Mutating a nanobody against a Pseudanabaena nucleotidyltransferase domain protein

The target is a nucleotidyltransferase domain-containing protein from Pseudanabaena.

Target sequence: MSKTALELTLHERKAYCPARNLDSLQDEARWTEAWKIVHKIASLLRDRYRTKQIIVFGSLTNKERFTRYSDIDLAISGLTFKQFYQAVDDIELLARDFKVDLVNLDRCRQSVAERINREGLAI

Starting nanobody, numbered sequentially along its chain: EVQLVESGGGLVQPGGSLRLSCVGSGRTEEIYRMGWYRQAPGQEPEFLARIGYTGITKYADSVKGRFTISRDLAKSTVYLQMDYLKPEDTAVYYCNAELVSDNDEAWGQGTQVTVSS

Predicted complex (target, then binder):
Amino acid sequence: MSKTALELTLHERKAYCPARNLDSLQDEARWTEAWKIVHKIASLLRDRYRTKQIIVFGSLTNKERFTRYSDIDLAISGLTFKQFYQAVDDIELLARDFKVDLVNLDRCRQSVAERINREGLAI
Amino acid sequence: EVQLVESGGGLVQPGGSLRLSCVGSGRTEEIYRMGWYRQAPGQEPEFLARIGYTGITKYADSVKGRFTISRDLAKSTVYLQMDYLKPEDTAVYYCNAELVSDNDEAWGQGTQVTVSS
């Protein structure tokens, strides 16, 4: 296959996107940015708080459900109450214009913890 | 269980100021972050400001420099000082508290702010 044919194929796929619109592009860009911020948060949590578990859940685990209005949903364990409150504020400073909803796995209801462990993505 | 009650809304002329208050009661030790949102008729709710456990604050760009969030921990109360009010600020203003357990939130009943000549 010639380089020109490959380049045309990629161009045709990129140009032919009938369901694509500005909202869909913004959703995808937002999803990508959210994951970048999640990785920064994970690094902070491990470095500063010695966090045992970090689990991503909710719409961020499903690109089709994630929109530019979606929150970042995280669950963590291994922090004292004071450390958890401090971590919330440190994450707030890091999260830019995202809202990060943080669940304390050590304090949440058992049914919530079980669902997060079953359906979430440990990172 | 946490209950929130807003007050301080009303009618004000453009360029004027209002100070909203939100008093929390019940299990207020569960609260780790408090904030303010508003909703105009036919619009989605808009985040305005929030204040965290350590006192850090975050503001929406639309109100930065005009609105100031503050708190009195002893009274379990959060305030929103609103200066240089515009007709576009007309909305119902809601207090919000984020709770440690189950990613729960408490919401107040709302207080009307109307900015009109």

All structures and binding outcomes here come from computation, not from measurement.

Ile56Val+Lys58Gly is predicted to bind worse than the starting nanobody, which remains the parent. In the parent's CDR2, Ile56 rests against target Asp89 and Leu93, while Lys58 forms a salt bridge with target Glu92 and a hydrogen bond to the backbone of target Arg96. The mutant cannot be placed reliably. Shortening these side chains probably sacrifices contacts, but their effects cannot be separated.

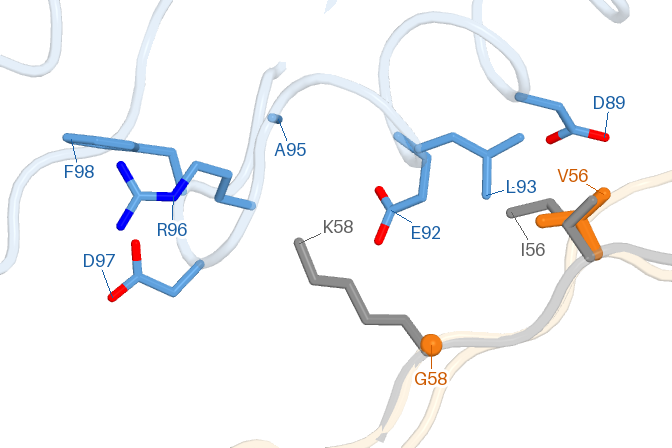
Ile56Val+Lys58Gly overlaid on the parent's pose, with old side chains gray, new ones orange, and target residues including Glu92, Leu93 and Arg96 blue. In every panel, a dashed line is a polar contact in that particular model; some don't hold up in repeat predictions, and the text doesn't count them.

Asp102Asn+Asn103Val is a better predicted binder and becomes the parent. In CDR3, Asn102 stays against target Arg109 but gives up the aspartate's salt bridge and hydrogen bond. Where Asn103 met target Val103, the new valine lightly touches target Phe57, Val103 and Val112, a patch that may prefer a nonpolar neighbor. Binder Arg33 also gains a salt bridge with target Asp101. Either mutation could be responsible.

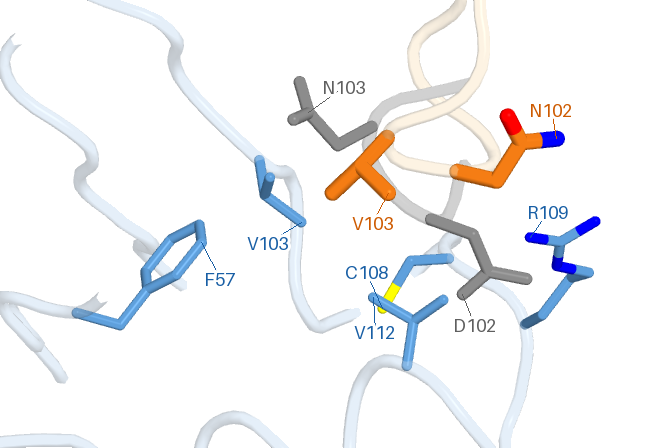
Asp102Asn+Asn103Val near target Phe57, Val103, Arg109 and Val112, with the old binder overlaid on the new pose.

Arg33Tyr+Thr54Ile is expected to be a much weaker binder and is set aside. Arg33, in CDR1, pairs with target Glu92 and Asp101 and bonds to the backbone of target Val100. Thr54, in CDR2, hydrogen-bonds to target Asp89. No dependable structure emerges, but removing a positive charge and a hydroxyl plausibly leaves this acidic surface poorly matched.

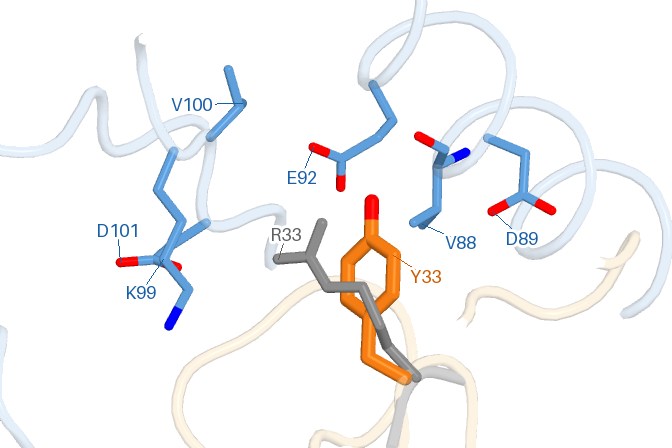
Arg33Tyr overlaid on the parent's pose, near target Glu92, Val100 and Asp101.

Lys58Leu+Val103Gln is predicted to diminish binding greatly, so the parent stands. Leucine cannot reproduce the lysine's salt bridge with target Glu92, and glutamine returns a polar group to the patch around target Phe57. Either could hurt, and the mutant's position on the target is uncertain.

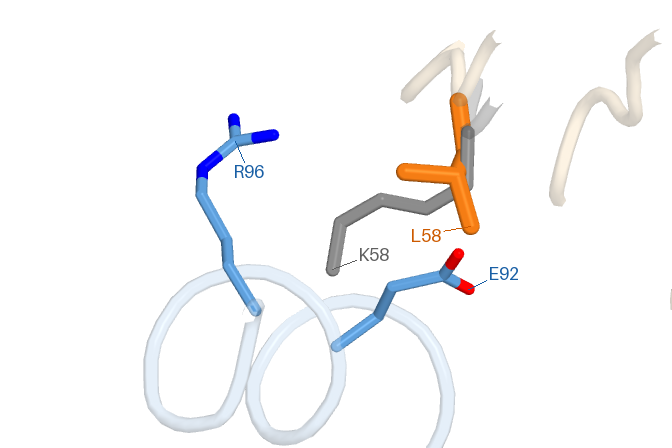
Lys58Leu beside target Glu92 and Arg96.

Arg50Pro is far less likely to bind, by the model, and is dropped. Arg50, in CDR2, forms a salt bridge with target Glu92 and lies against target Lys99. The mutant has no trustworthy pose. Proline removes both charge and reach, and may also distort the binder's strand.

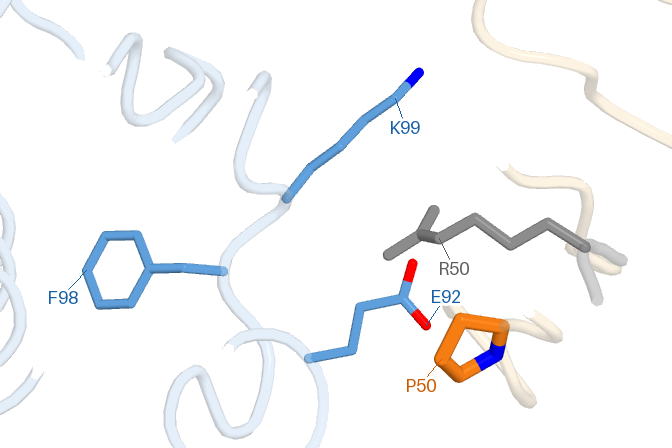
Arg50Pro with target Glu92, Phe98 and Lys99.

Ser101Gly leaves predicted binding about the same and is not kept. In CDR3, the serine's backbone bonds to that of target Arg109, whereas glycine only brushes target Arg107, Cys108 and Arg109. Binder Arg33 gains contact with target Val88. The lost bond seems either dispensable or compensated.

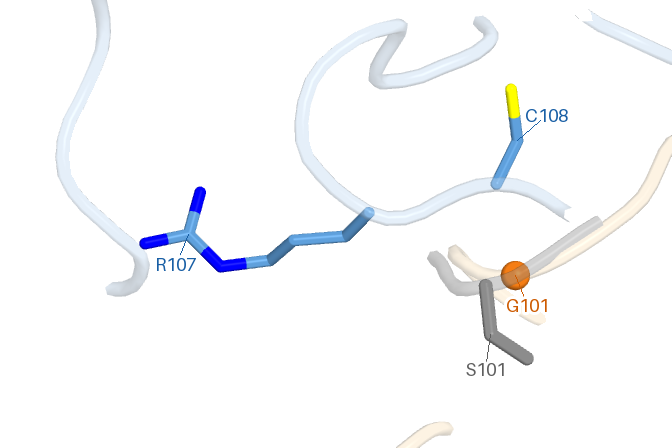
Ser101Gly beside target Arg107 and Cys108.

Val100Glu+Ser101Gly is predicted to boost binding, and both mutations are carried forward. Binder Val100 lay against target Phe84 and Tyr85. Glutamate keeps those contacts while adding a salt bridge with target Arg107 and both backbone and side-chain hydrogen bonds to target Asn104. Elsewhere, framework Trp107 reaches target Leu10, although binder Arg33 and Asn102 lose contact with target Asp101 and Arg109, respectively. Since Ser101Gly alone changes little, glutamate probably supplies the gain, its methylene groups suiting the aromatic rings and its carboxylate their polar neighbors.

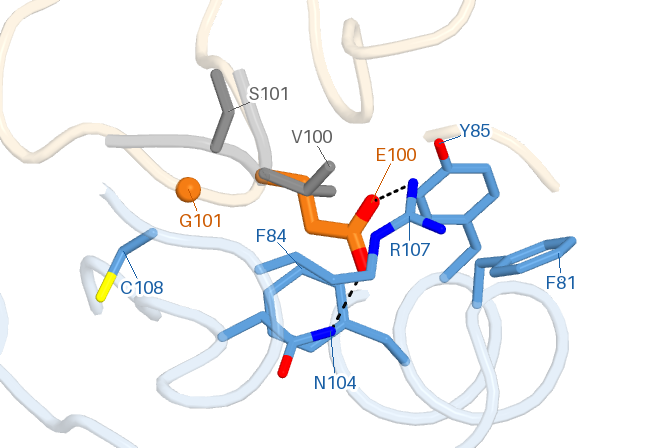
Val100Glu+Ser101Gly among target Phe84, Tyr85, Asn104 and Arg107.

Glu100Pro+Gly101Ser is a poorer predicted binder and is discarded. Proline retains the backbone bond to target Asn104 but loses the side-chain bond, the aromatic contacts and the salt bridge with target Arg107. The restored serine makes only glancing contacts. A new bridge from binder Asp104 to target Arg109 apparently cannot make up for the glutamate.

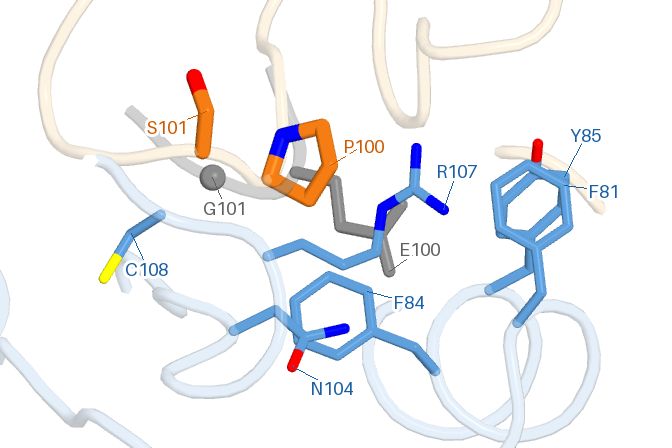
Glu100Pro+Gly101Ser with target Phe84, Asn104, Arg107 and Cys108.

Arg50Asn is predicted to bind far worse, and arginine stays. No reliable complex is obtained. Asparagine lacks proline's backbone restriction, so this result suggests that the arginine's charge and reach toward target Glu92 and Lys99 matter in themselves.

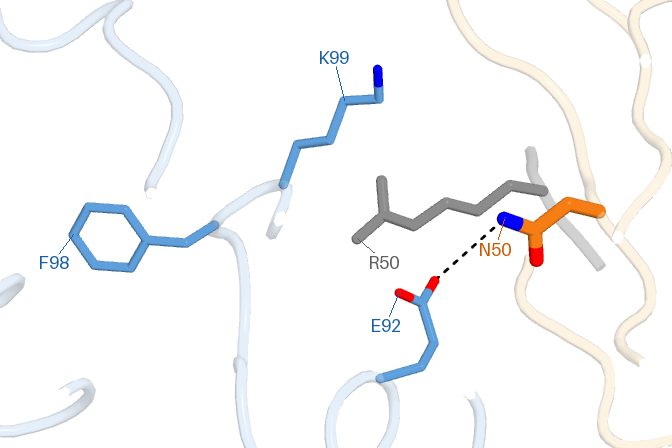
Arg50Asn near target Glu92, Phe98 and Lys99.

Gly52Leu is expected to be a weaker binder and is not adopted. Gly52, in CDR2, just grazes target Asp89, whereas leucine presses against target Val88, Asp89 and Glu92. Binder Arg33 regains target Asp101, but binder Glu29, Arg33 and Thr54 lose contacts with target Tyr85, Val88 and Gln86, respectively. Added bulk seems to disturb the surrounding fit.

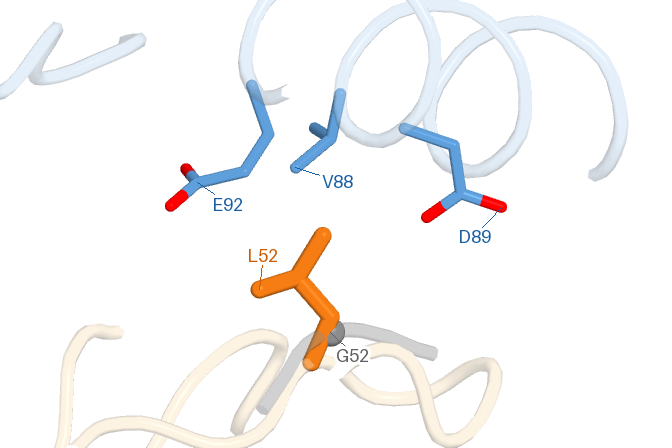
Gly52Leu beside target Val88, Asp89 and Glu92.

Arg50Gln+Gly52Ala is a far poorer predicted binder, leaving the parent in place. The model finds no convincing arrangement. Neutral glutamine cannot form the salt bridge with target Glu92, which fits the earlier replacements of Arg50, though the alanine's methyl group may contribute.

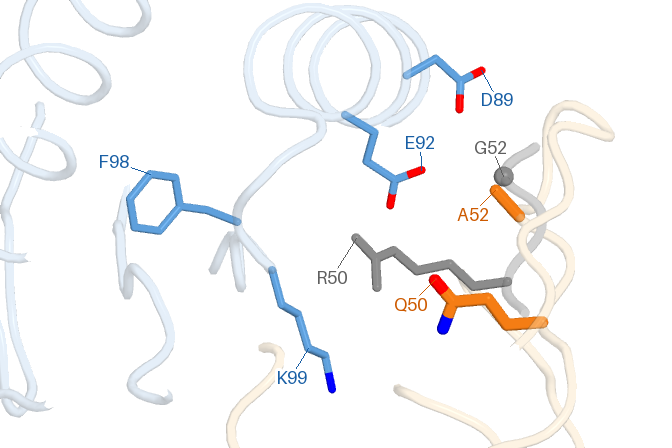
Arg50Gln+Gly52Ala with target Asp89, Glu92 and Lys99.

Glu100His+Glu105Thr is predicted to diminish binding and is set aside. Histidine lies against target Phe81, Phe84, Tyr85 and Arg107, but without the salt bridge or the hydrogen bonds to target Asn104. Further along CDR3, Glu105 paired with target Lys99, while threonine finds no lasting partner. Both mutations remove a charge pair, so either may account for the decline.

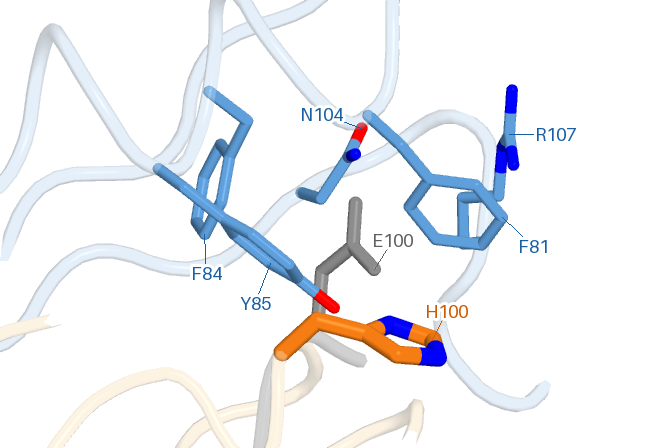
Glu100His among target Phe81, Phe84, Tyr85, Asn104 and Arg107.

Ile56Thr is predicted to bind about as well as the parent, which is retained. Threonine preserves the contacts with target Asp89, Glu92 and Leu93, and its backbone adds a hydrogen bond to that aspartate. A fully nonpolar side chain appears unnecessary here.

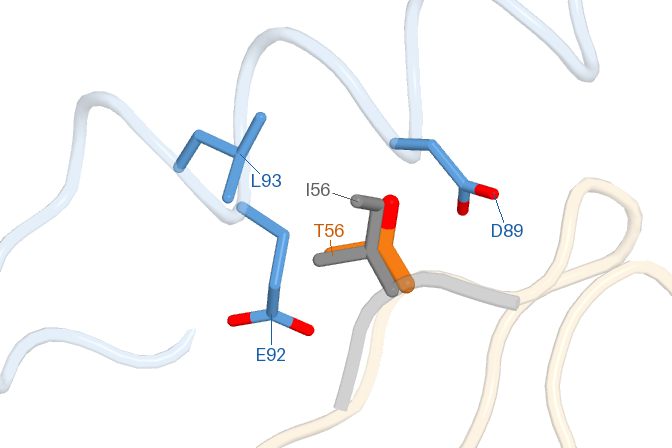
Ile56Thr beside target Asp89, Glu92 and Leu93.

Tyr53Lys is expected to be a stronger binder and becomes the parent. This CDR2 position keeps its contact with target Tyr85 and now also reaches target Phe81. The pose shifts: binder Tyr32 and Glu100 trade target Tyr85 for Phe81, while binder Thr54 gains contact with target Tyr85 and binder Glu29 loses its bond to it. Lysine forms no salt bridge, so the benefit may come from this reseating on the aromatic patch.

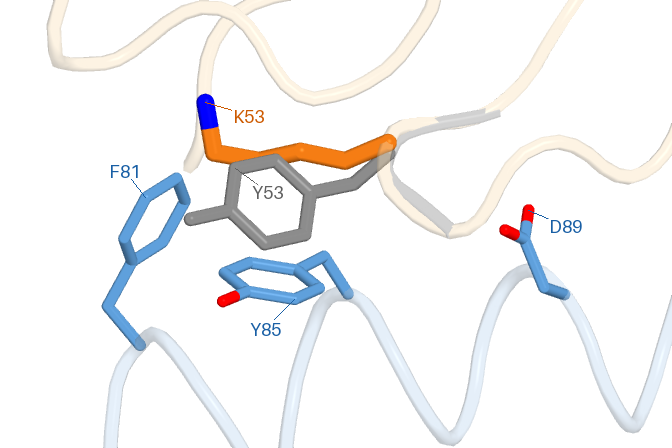
Tyr53Lys with target Phe81, Tyr85 and Asp89.

Asn102Glu is more likely to bind, by the model, and is carried forward. Asn102 has no persistent contact in the parent, while glutamate skims target Val103 and Arg109. Attraction to that arginine may help, but such light contact explains little. Farther away, framework Tyr37 and Pro45 settle against target Leu10, with Pro45 also meeting target Thr9.

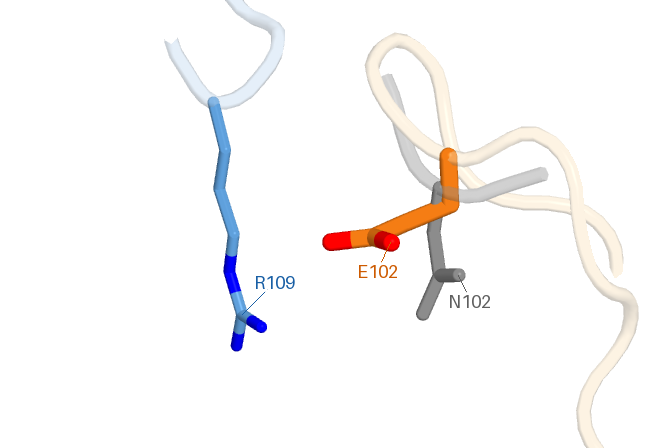
Asn102Glu beside target Arg109.

Arg50Trp is predicted to bind much worse and is dropped. Tryptophan still touches target Glu92 but loses the salt bridge and the contact with target Lys99, and binder Tyr37 and Ile56 lose contacts too. Binder Lys58 gains a bridge to target Glu92, yet neither this nor aromatic bulk seems to replace the arginine.

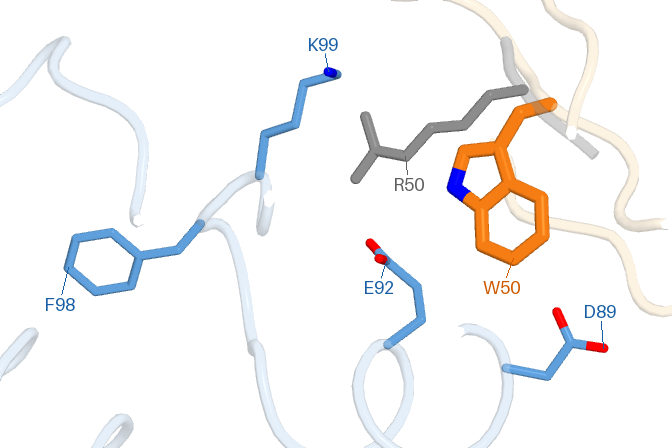
Arg50Trp near target Asp89, Glu92 and Lys99.

Gly52Arg is a poorer predicted binder, so glycine stays. Arginine forms salt bridges with target Asp89 and Glu92 where glycine made almost no contact. However, binder Arg33, Tyr37 and Arg50 lose their hold on target Val88, Leu10 and Lys99, respectively. As with leucine, the cost to other contacts appears to outweigh the local gain, even with a complementary charge.

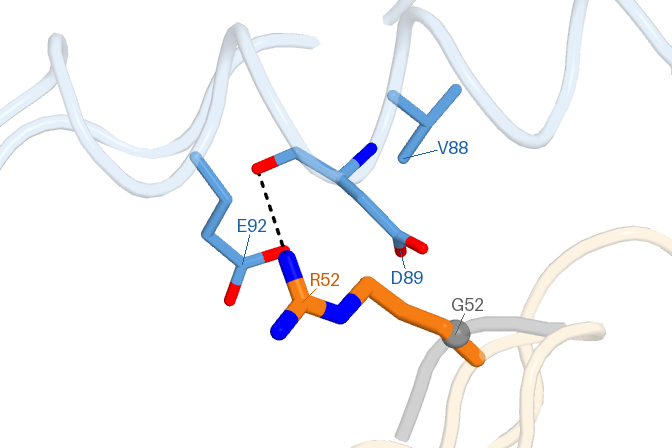
Gly52Arg with target Val88, Asp89 and Glu92.

Lys53Arg makes little difference to predicted binding and is not kept. Arginine lies against target Phe81 and Tyr85 as lysine does, and its backbone adds a hydrogen bond to target Asp89. These long, flexible side chains seem interchangeable here.

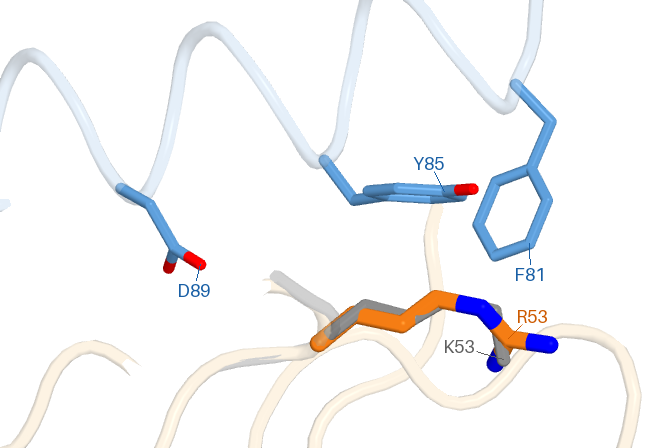
Lys53Arg beside target Phe81, Tyr85 and Asp89.

Ile56Leu+Glu100Asp is expected to bind much like the parent, which stands. Leucine meets the same target residues as isoleucine. Aspartate loses target Phe84 and the backbone bond to target Asn104, but keeps the side-chain bond and the salt bridge with target Arg107. This suggests that the carboxylate matters more than side-chain length.

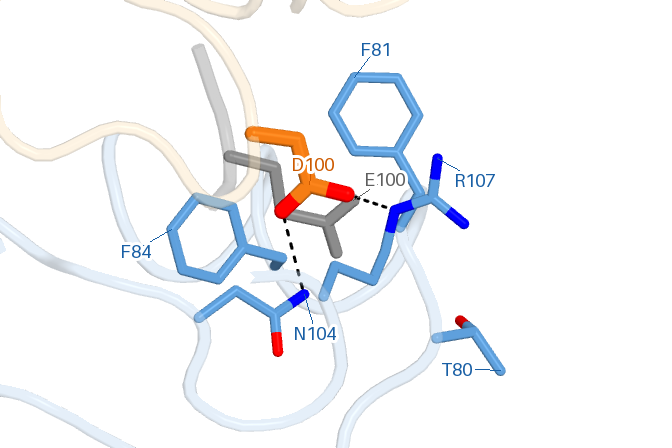
Glu100Asp among target Phe81, Phe84, Asn104 and Arg107.

The best design overall is Tyr53Lys+Val100Glu+Ser101Gly+Asp102Glu+Asn103Val relative to the start. It is predicted to bind far better than the starting nanobody, with a confidently modelled interface.

Final sequence: EVQLVESGGGLVQPGGSLRLSCVGSGRTEEIYRMGWYRQAPGQEPEFLARIGKTGITKYADSVKGRFTISRDLAKSTVYLQMDYLKPEDTAVYYCNAELEGEVDEAWGQGTQVTVSS

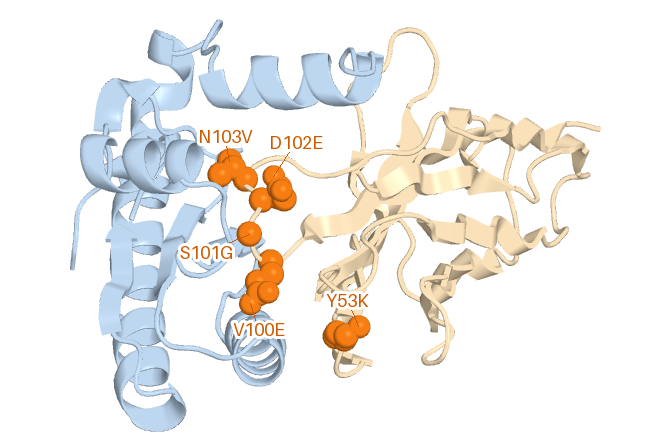
The whole final complex, with the target pale blue, the binder pale orange and side chains that differ from the start as orange spheres.

Against this target, the predictions favor positive charges and hydrogen-bond donors facing the acidic surface of target Asp89, Glu92 and Asp101. Binder Arg50 is the clearest requirement, since every mutant replacing it is a far poorer predicted binder. Binder Arg33, Thr54 and Lys58 also appear worth preserving, although each was changed only alongside another residue. Binder position 52 is best left as glycine, while position 56 accepts isoleucine, threonine or leucine.

Beside target Phe81 and Tyr85, the predictions favor lysine or arginine at binder position 53. In CDR3 they favor an acid at 100 to meet target Asn104 and Arg107, glutamate over asparagine at 102 and, less certainly, valine at 103 near target Phe57. Framework Tyr37, Pro45, Tyr94 and Trp107 cover the patch around target Leu6 and Leu10, though no mutation tests them. The changes to avoid are removing the charge at binder position 50 or 100 and adding bulk at 52, even when the new side chain makes attractive contacts of its own.